How does a binder cover an oily helix while satisfying the charged side chains and backbone groups of the strands beside it? That is the problem posed by this site on a DUF1508 domain-containing protein from Burkholderiaceae.

Target sequence: MIRRDFFFIELLIEKLDAGLYEWRAEPRGGGAVLVQGNGESIEDCIRGARSILGASDGVELRYDSYCAGTFTGTEINENPALYATKAGDLARYFKAVEASLD

Starting minibinder, 86 residues: ENDEAYKRYIAQFRLVKKLLKKFIRVSRIELRGGHVELTPIERELLSPAKIKMVIENAEQMPLPESFREEKEALIAEAREVLAKVE

Co-folded model of the target and the binder:
Amino acid sequence: MIRRDFFFIELLIEKLDAGLYEWRAEPRGGGAVLVQGNGESIEDCIRGARSILGASDGVELRYDSYCAGTFTGTEINENPALYATKAGDLARYFKAVEASLD
Amino acid sequence: ENDEAYKRYIAQFRLVKKLLKKFIRVSRIELRGGHVELTPIERELLSPAKIKMVIENAEQMPLPESFREEKEALIAEAREVLAKVE
Repeated sequence: MIRRDFFFIELLIEKLDAGLYEWRAEPRGGGAVLVQGNGESIEDCIRGARSILGASDGVELRYDSYCAGTFTGTEINENPALYATKAGDLARYFKAVEASLD
Repeated sequence: ENDEAYKRYIAQFRLVKKLLKKFIRVSRIELRGGHVELTPIERELLSPAKIKMVIENAEQMPLPESFREEKEALIAEAREVLAKVE
């Protein structure tokens, strides 16, 4: 199947509890959730989203309300651990900023 | 172009602006021989390593075209200052 349109998604990941994360993929700009799941870590969530990531032309990766960046699904799928680390570090940093800088 | 998608990026960009502007102001004062009282946490959050991470994030974060010039100018200024304090 050949896609002619630019297929851009948001991958949203949230920590629910220690070792329990929720993820969902939505089309950019809103709409119904395309696919969702759970994971034991940010990386596990990214790996769970592998198929929708591979089908996308661009991905806005968000963890815990913070945007880690805009990447291709291929980039993320080639190194899920790297992008999980980026997302986690960034969210931790911005949370500290909100708590500590006025 | 969906306004809801950009709301989250605009909110995060406000945070980036606050960080980079504070980094620039503090660094310029201290480069002139002044002193800015910062807590240890504030010192860590404004460290060169953290500011590099913030700049990279800002470059990878989509924003409405109306913000592009402001973002690029702020990043350029932050990079100029960063080069002097590294």

All structures and binding effects here are computed, not measured. Each mutant is made from, and compared with, the reference, meaning the best design so far. Residues are the binder's unless marked as the target's.

Problem: You are considering ordering Lys18Asn/Leu19Met/Lys50Val. Does it bind better or worse than the reference?

Solution: Worse; predicted binding drops. On helix 1, Asn18 loses lysine's hydrogen bond to the target's Leu101 backbone, and Met19 gives up target Tyr93 and Leu101. Val50 still meets target Tyr93. A looser grip on the target's tail may be responsible.

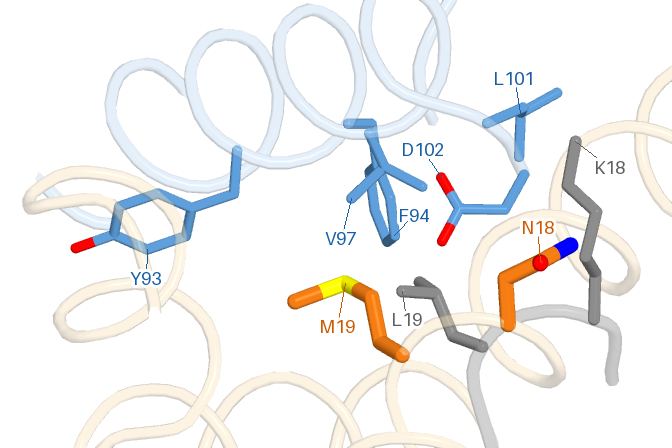
Leu19Met and Lys18Asn, old side chains gray and new orange, with target Tyr93, Phe94, Val97, Leu101 and Asp102 in blue. Only one of the repeated predictions is pictured each time, with dashes for its possible hydrogen bonds; the description keeps to bonds found in a majority of the models.

Problem: Does Ala5Gly/Leu15Tyr/Lys22Asn raise binding?

Solution: No, it sharply lowers predicted binding. Tyr15 keeps leucine's contacts and adds a hydrogen bond to target Glu98, while Asn22 leaves target Leu101. The contacts hardly explain so large a fall; glycine may destabilize helix 1.

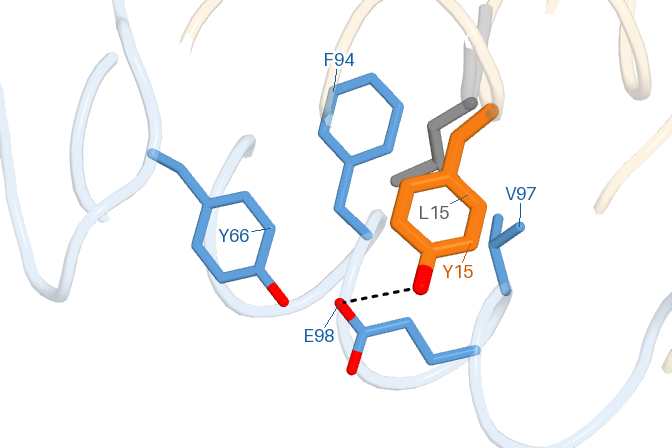
Leu15Tyr with target Tyr66, Phe94, Val97 and Glu98.

Problem: Val16Tyr/Leu45Arg/Met53Ser binds better than the reference. Agree or disagree?

Solution: Disagree; it is predicted to bind far worse, and cannot be placed reliably. The original side chains, one from each helix, cover the hydrophobic face around target Tyr93 and Phe94, which probably suits this mix of bulk, charge and polarity poorly.

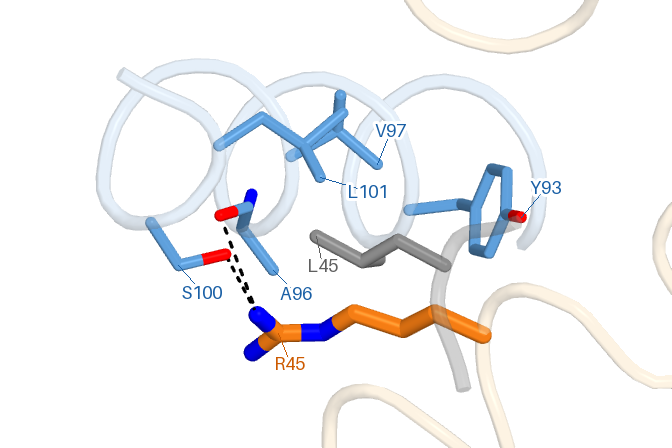
Leu45Arg with target Tyr93, Ala96 and Val97.

Problem: What does Arg8Gln/Lys22His/Gln60Arg do to binding?

Solution: Nothing notable; modelled binding holds steady. Gln8 trades a salt bridge with target Glu10 for a hydrogen bond to target Arg62. His22 still touches target Leu101, and Arg60 gains a salt bridge to target Glu75, without net benefit.

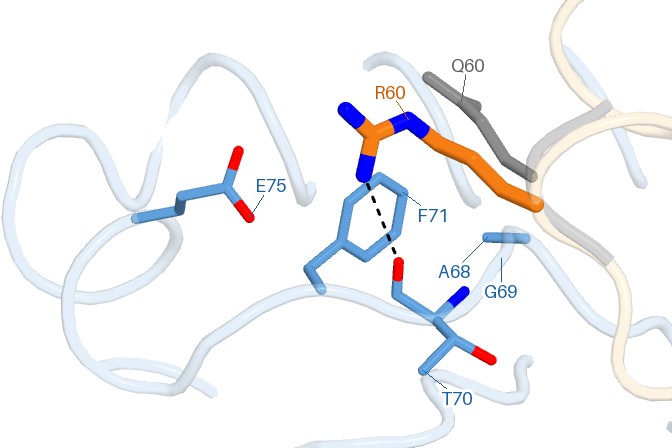
Gln60Arg with target Gly69, Thr70, Phe71 and Glu75.

Problem: Does Arg8Leu/Gln60Thr still hold the target as well?

Solution: Yes, and it is predicted to hold better, becoming the new reference. Leu8 gives up the salt bridge but removes a positive charge beside target Arg62. Thr60, on helix 3, keeps its backbone bonds to target Thr70 and rests against target Gly69 instead of Phe71. Reduced repulsion may help, though neither change is tested alone.

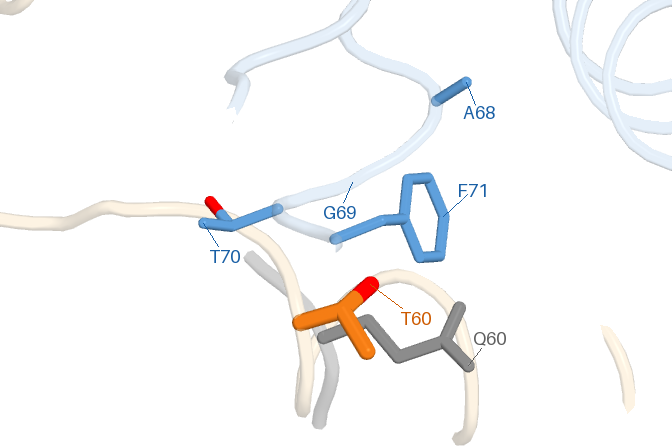
Gln60Thr with target Gly69, Thr70 and Phe71.

Problem: Plainly, does Leu15Tyr/Met53Ser help or harm?

Solution: It harms predicted binding greatly. Tyr15 stays on the target helix, but Ser53 loses methionine's contact with target Leu90 and Tyr93, probably being too short and polar to cover them.

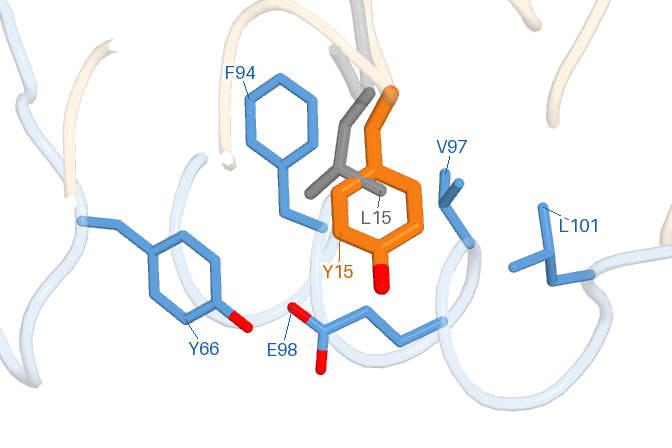
Leu15Tyr with target Phe94, Val97, Glu98 and Leu101.

Problem: Before you order Lys22Ile/Val54Ala, should you expect better or worse binding?

Solution: Neither; the prediction is about the same. Ile22 only grazes target Leu101, and Ala54 scarcely reaches target Tyr93, suggesting that the closer contacts they replace are dispensable.

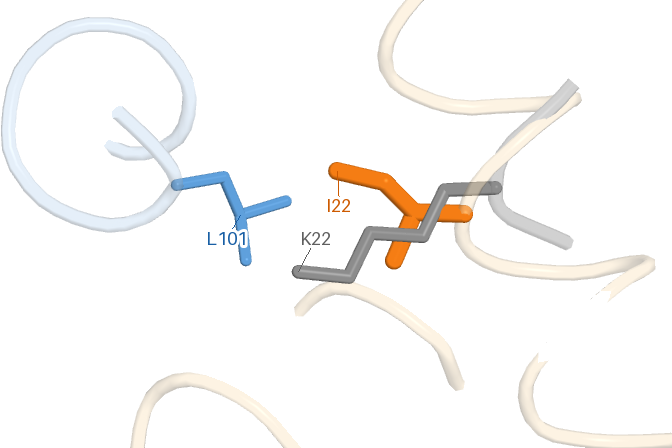
Lys22Ile with target Leu101.

Problem: Does Tyr9Asn/Leu15His/Asn57Ile raise binding?

Solution: No, computed binding is flat. Asn9 exchanges ring packing for an added hydrogen bond to target Arg62, and His15 keeps leucine's partners. Ile57 loses hydrogen bonds to the target's Cys67 and Ala68 backbone but lies against target Ala68 and Leu90. Gains and losses may cancel.

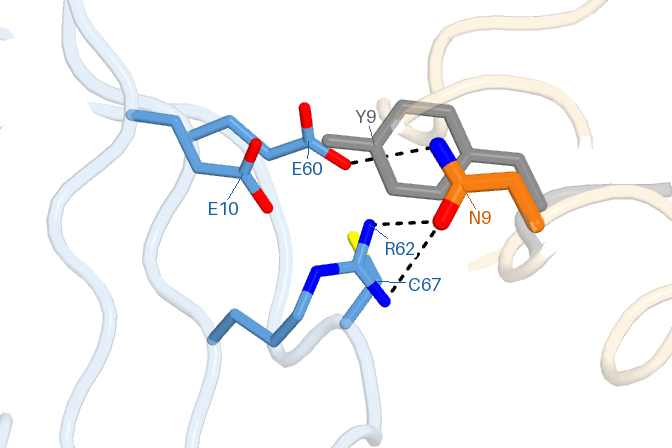
Tyr9Asn with target Glu60, Arg62 and Cys67.

Problem: Met61His/Pro62Asp improves on the reference. Agree or disagree?

Solution: Disagree; predicted binding is worse. In the loop after helix 3, His61 bonds to the target's Cys67 backbone and Asp62 forms a salt bridge with target Arg28. Both stop packing against target Cys67, and that loss, or losing proline's rigidity, may outweigh the polar gains.

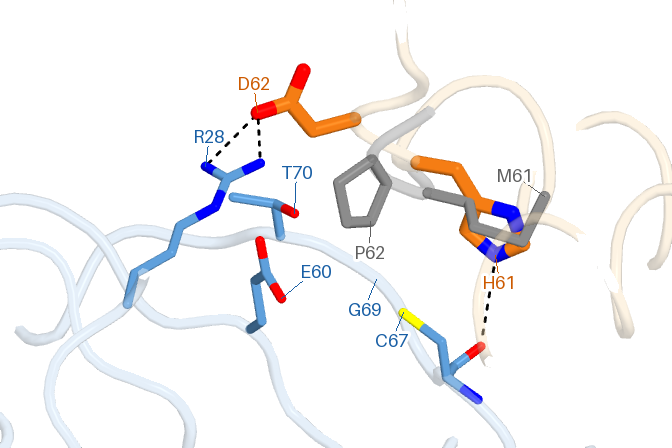
Pro62Asp and Met61His with target Arg28, Glu60 and Cys67.

Problem: What does Leu8Ile/Ile41Gln do to binding?

Solution: Little, by prediction. Ile8 brushes target Arg62 and Ser65 as leucine does. Gln41, on helix 2, adds a hydrogen bond to target Ser100, perhaps worth no more than one to water.

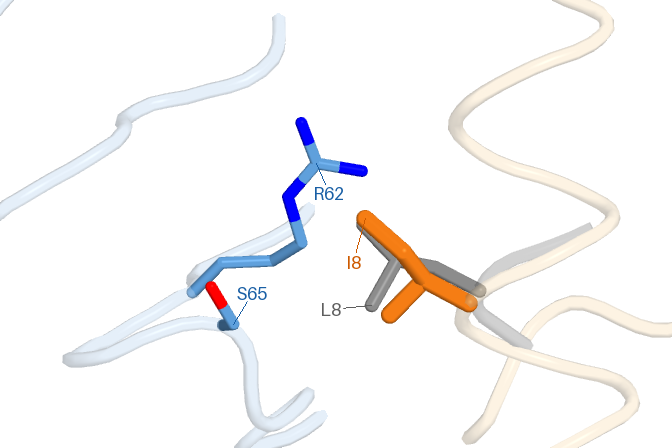
Leu8Ile with target Arg62 and Ser65.

Problem: Does Leu15Ile/Glu42Phe/Pro62Leu hold on as well as before?

Solution: No, it is expected to hold less well. Ile15 keeps its partners, Phe42 adds target Ser100, and Leu62 moves from target Glu60 and Cys67 to target Phe8, Arg28 and Thr70. Lys18 loses its hydrogen bond, hinting at a disturbed fit.

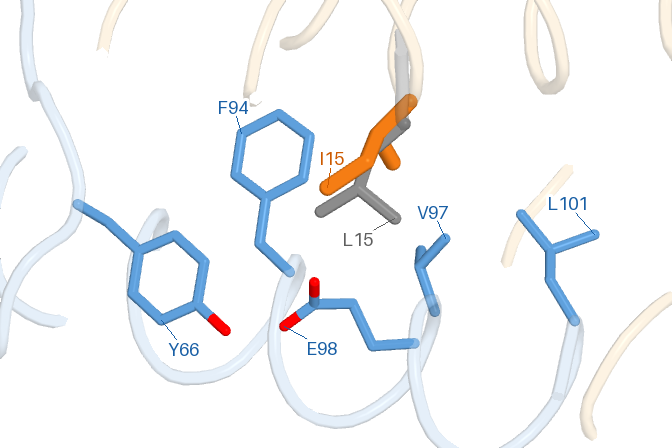
Leu15Ile with target Phe94, Val97 and Glu98.

Problem: Does Leu15Phe/Thr60His help or harm?

Solution: It harms predicted binding severely. Both positions keep their contacts, and His60 adds target Phe71, but Lys18 and Leu19 lose target Leu101, and Met61 loses target Cys67. The larger rings may displace their neighbours.

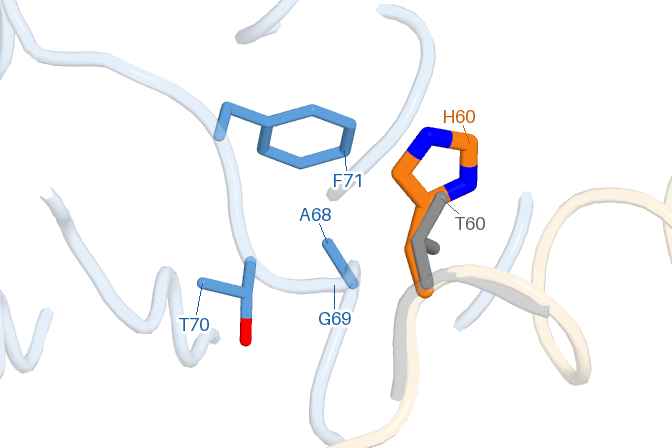
Thr60His with target Gly69, Thr70 and Phe71.

Problem: If you order Gln12Glu/Met53Lys, do you get a better or worse binder?

Solution: Far worse, by prediction, with no dependable bound arrangement. In the reference, Gln12 nestles against target Tyr66 and Phe94 and bonds to the target's Cys67 backbone, while Met53 covers target Leu90 and Tyr93. Burying charges in these places is probably costly.

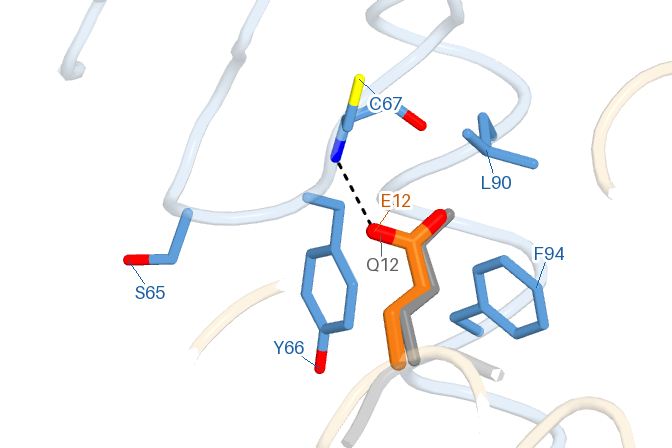
Gln12Glu with target Tyr66, Cys67 and Phe94.

Problem: Does Glu42Asp/Leu45Val/Asn57Gln raise binding?

Solution: No, modelled binding falls steeply. On helix 2, the shorter Asp42 and Val45 lose target Leu101 and Ala96 respectively. Gln57 loses asparagine's bonds to the target backbone, but so does the tolerated Ile57 mutant, so reduced helix 2 packing may matter more.

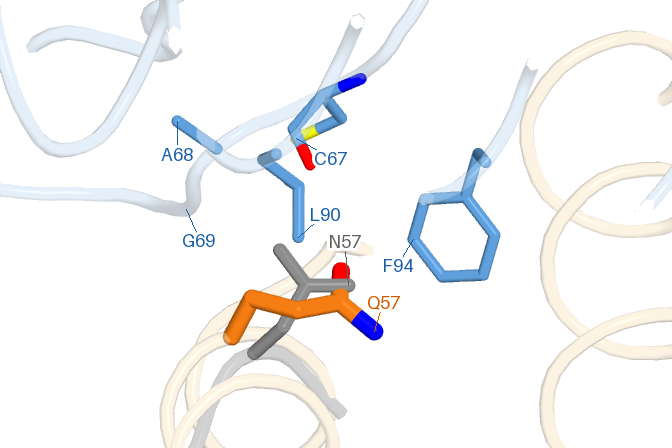
Asn57Gln with target Cys67, Ala68, Leu90 and Phe94.

Problem: Lys50Ser/Glu56Asp outbinds the reference. Agree or disagree?

Solution: Disagree; computed binding is weaker. Ser50 adds a hydrogen bond to target Tyr93, and neither residue at 56 has a lasting partner. However, Leu19 loses its packing on that tyrosine and Leu45 its backbone bond to it, which may cost more.

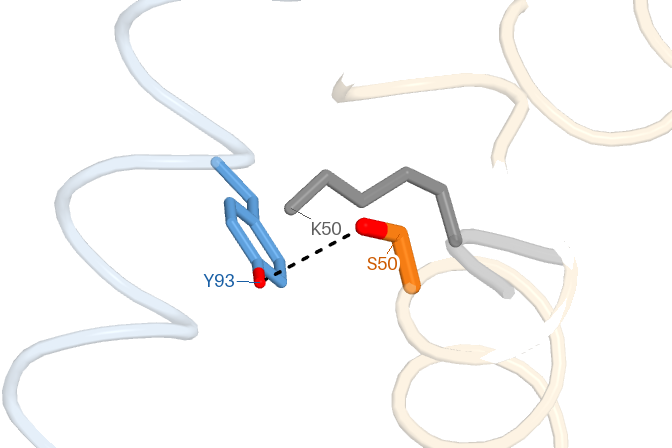
Lys50Ser with target Tyr93.

Problem: What does Leu8Gln/Tyr9Asn/Leu19Ala do to binding?

Solution: It strengthens predicted binding, and this mutant becomes the reference. Gln8 and Asn9 both gain hydrogen bonds to target Arg62, and Asn9 keeps one to target Glu60. Ala19 retains only target Tyr93, while Leu15 gains target Val97. Neutral amides plausibly suit the mixed charges, and alanine may let helix 1 settle, but the credit cannot be divided.

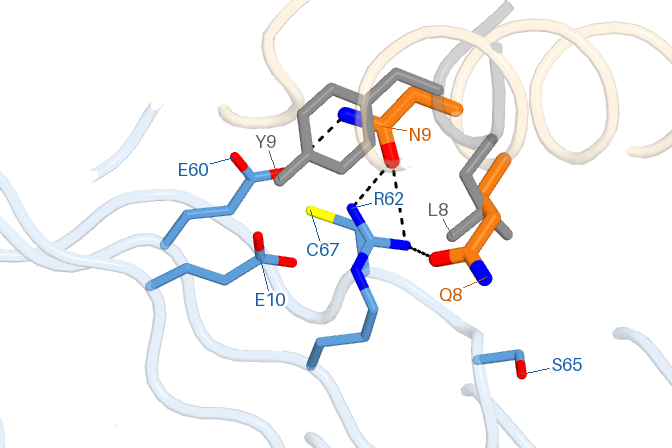
Tyr9Asn and Leu8Gln with target Glu60, Arg62 and Ser65.

Problem: Does Gln8Leu/Val16Ile still hold the target as well?

Solution: Yes, just as well in the prediction. Ile16 meets target Phe94 as valine does. Leu8 touches target Arg62 without glutamine's hydrogen bond, suggesting that this bond is not essential.

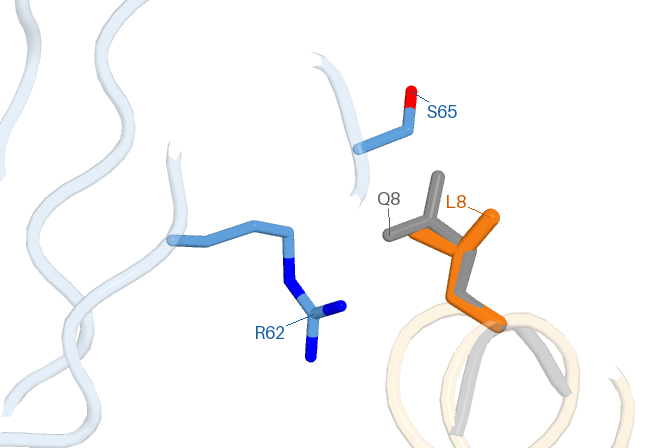
Gln8Leu with target Arg62 and Ser65.

Problem: Put plainly, does Gln12Val/Leu45Met/Asn57Trp help or harm?

Solution: It does great harm to predicted binding. Met45 preserves leucine's contacts, but Val12 and Trp57 both lose hydrogen bonds to the target's Cys67 backbone. Leaving that backbone unsatisfied beside a bulky ring is a plausible cause.

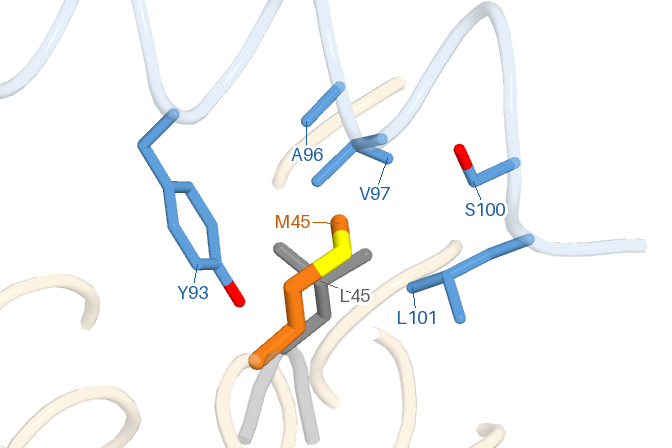
Leu45Met with target Tyr93, Ala96, Val97 and Leu101.

The best design overall carries Arg8Gln, Tyr9Asn, Leu19Ala and Gln60Thr, and is predicted to bind far better than the start.

Final sequence: ENDEAYKQNIAQFRLVKKALKKFIRVSRIELRGGHVELTPIERELLSPAKIKMVIENAETMPLPESFREEKEALIAEAREVLAKVE

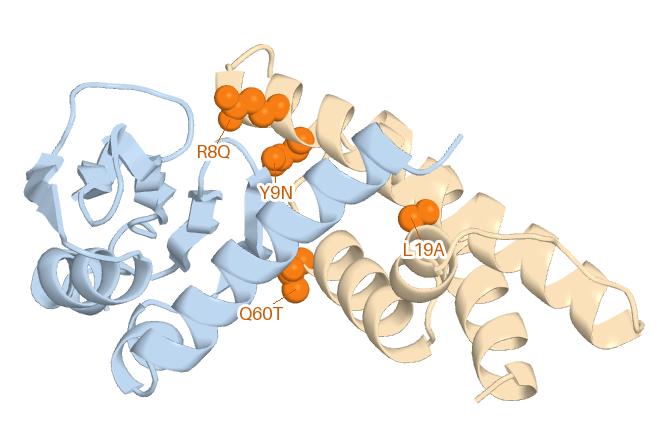
The final complex, target pale blue and binder pale orange, with side chains that differ from the start as orange spheres.

Because changes come in groups, lessons about single positions are inferences. Over the target helix, from Leu90 to Val97, the predictions favor medium-sized hydrophobic side chains: Leu15, Leu45, Met53, and valine or isoleucine at 16, with alanine sufficient at 19. Along the target strand from Cys67 to Thr70, they favor hydrogen bonds from Gln12, Asn57 and the Thr60 backbone, although isoleucine can be tolerated at 57. Beside target Glu60 and Arg62, they favor an uncharged residue at 8 and a small amide at 9, with Met61 and Pro62 kept in the loop.

The predictions disfavor mutants with tyrosine or phenylalanine at 15, serine or lysine at 53, or replacements for Gln12 or Leu45. They also warn against buying a new polar contact at the price of established packing.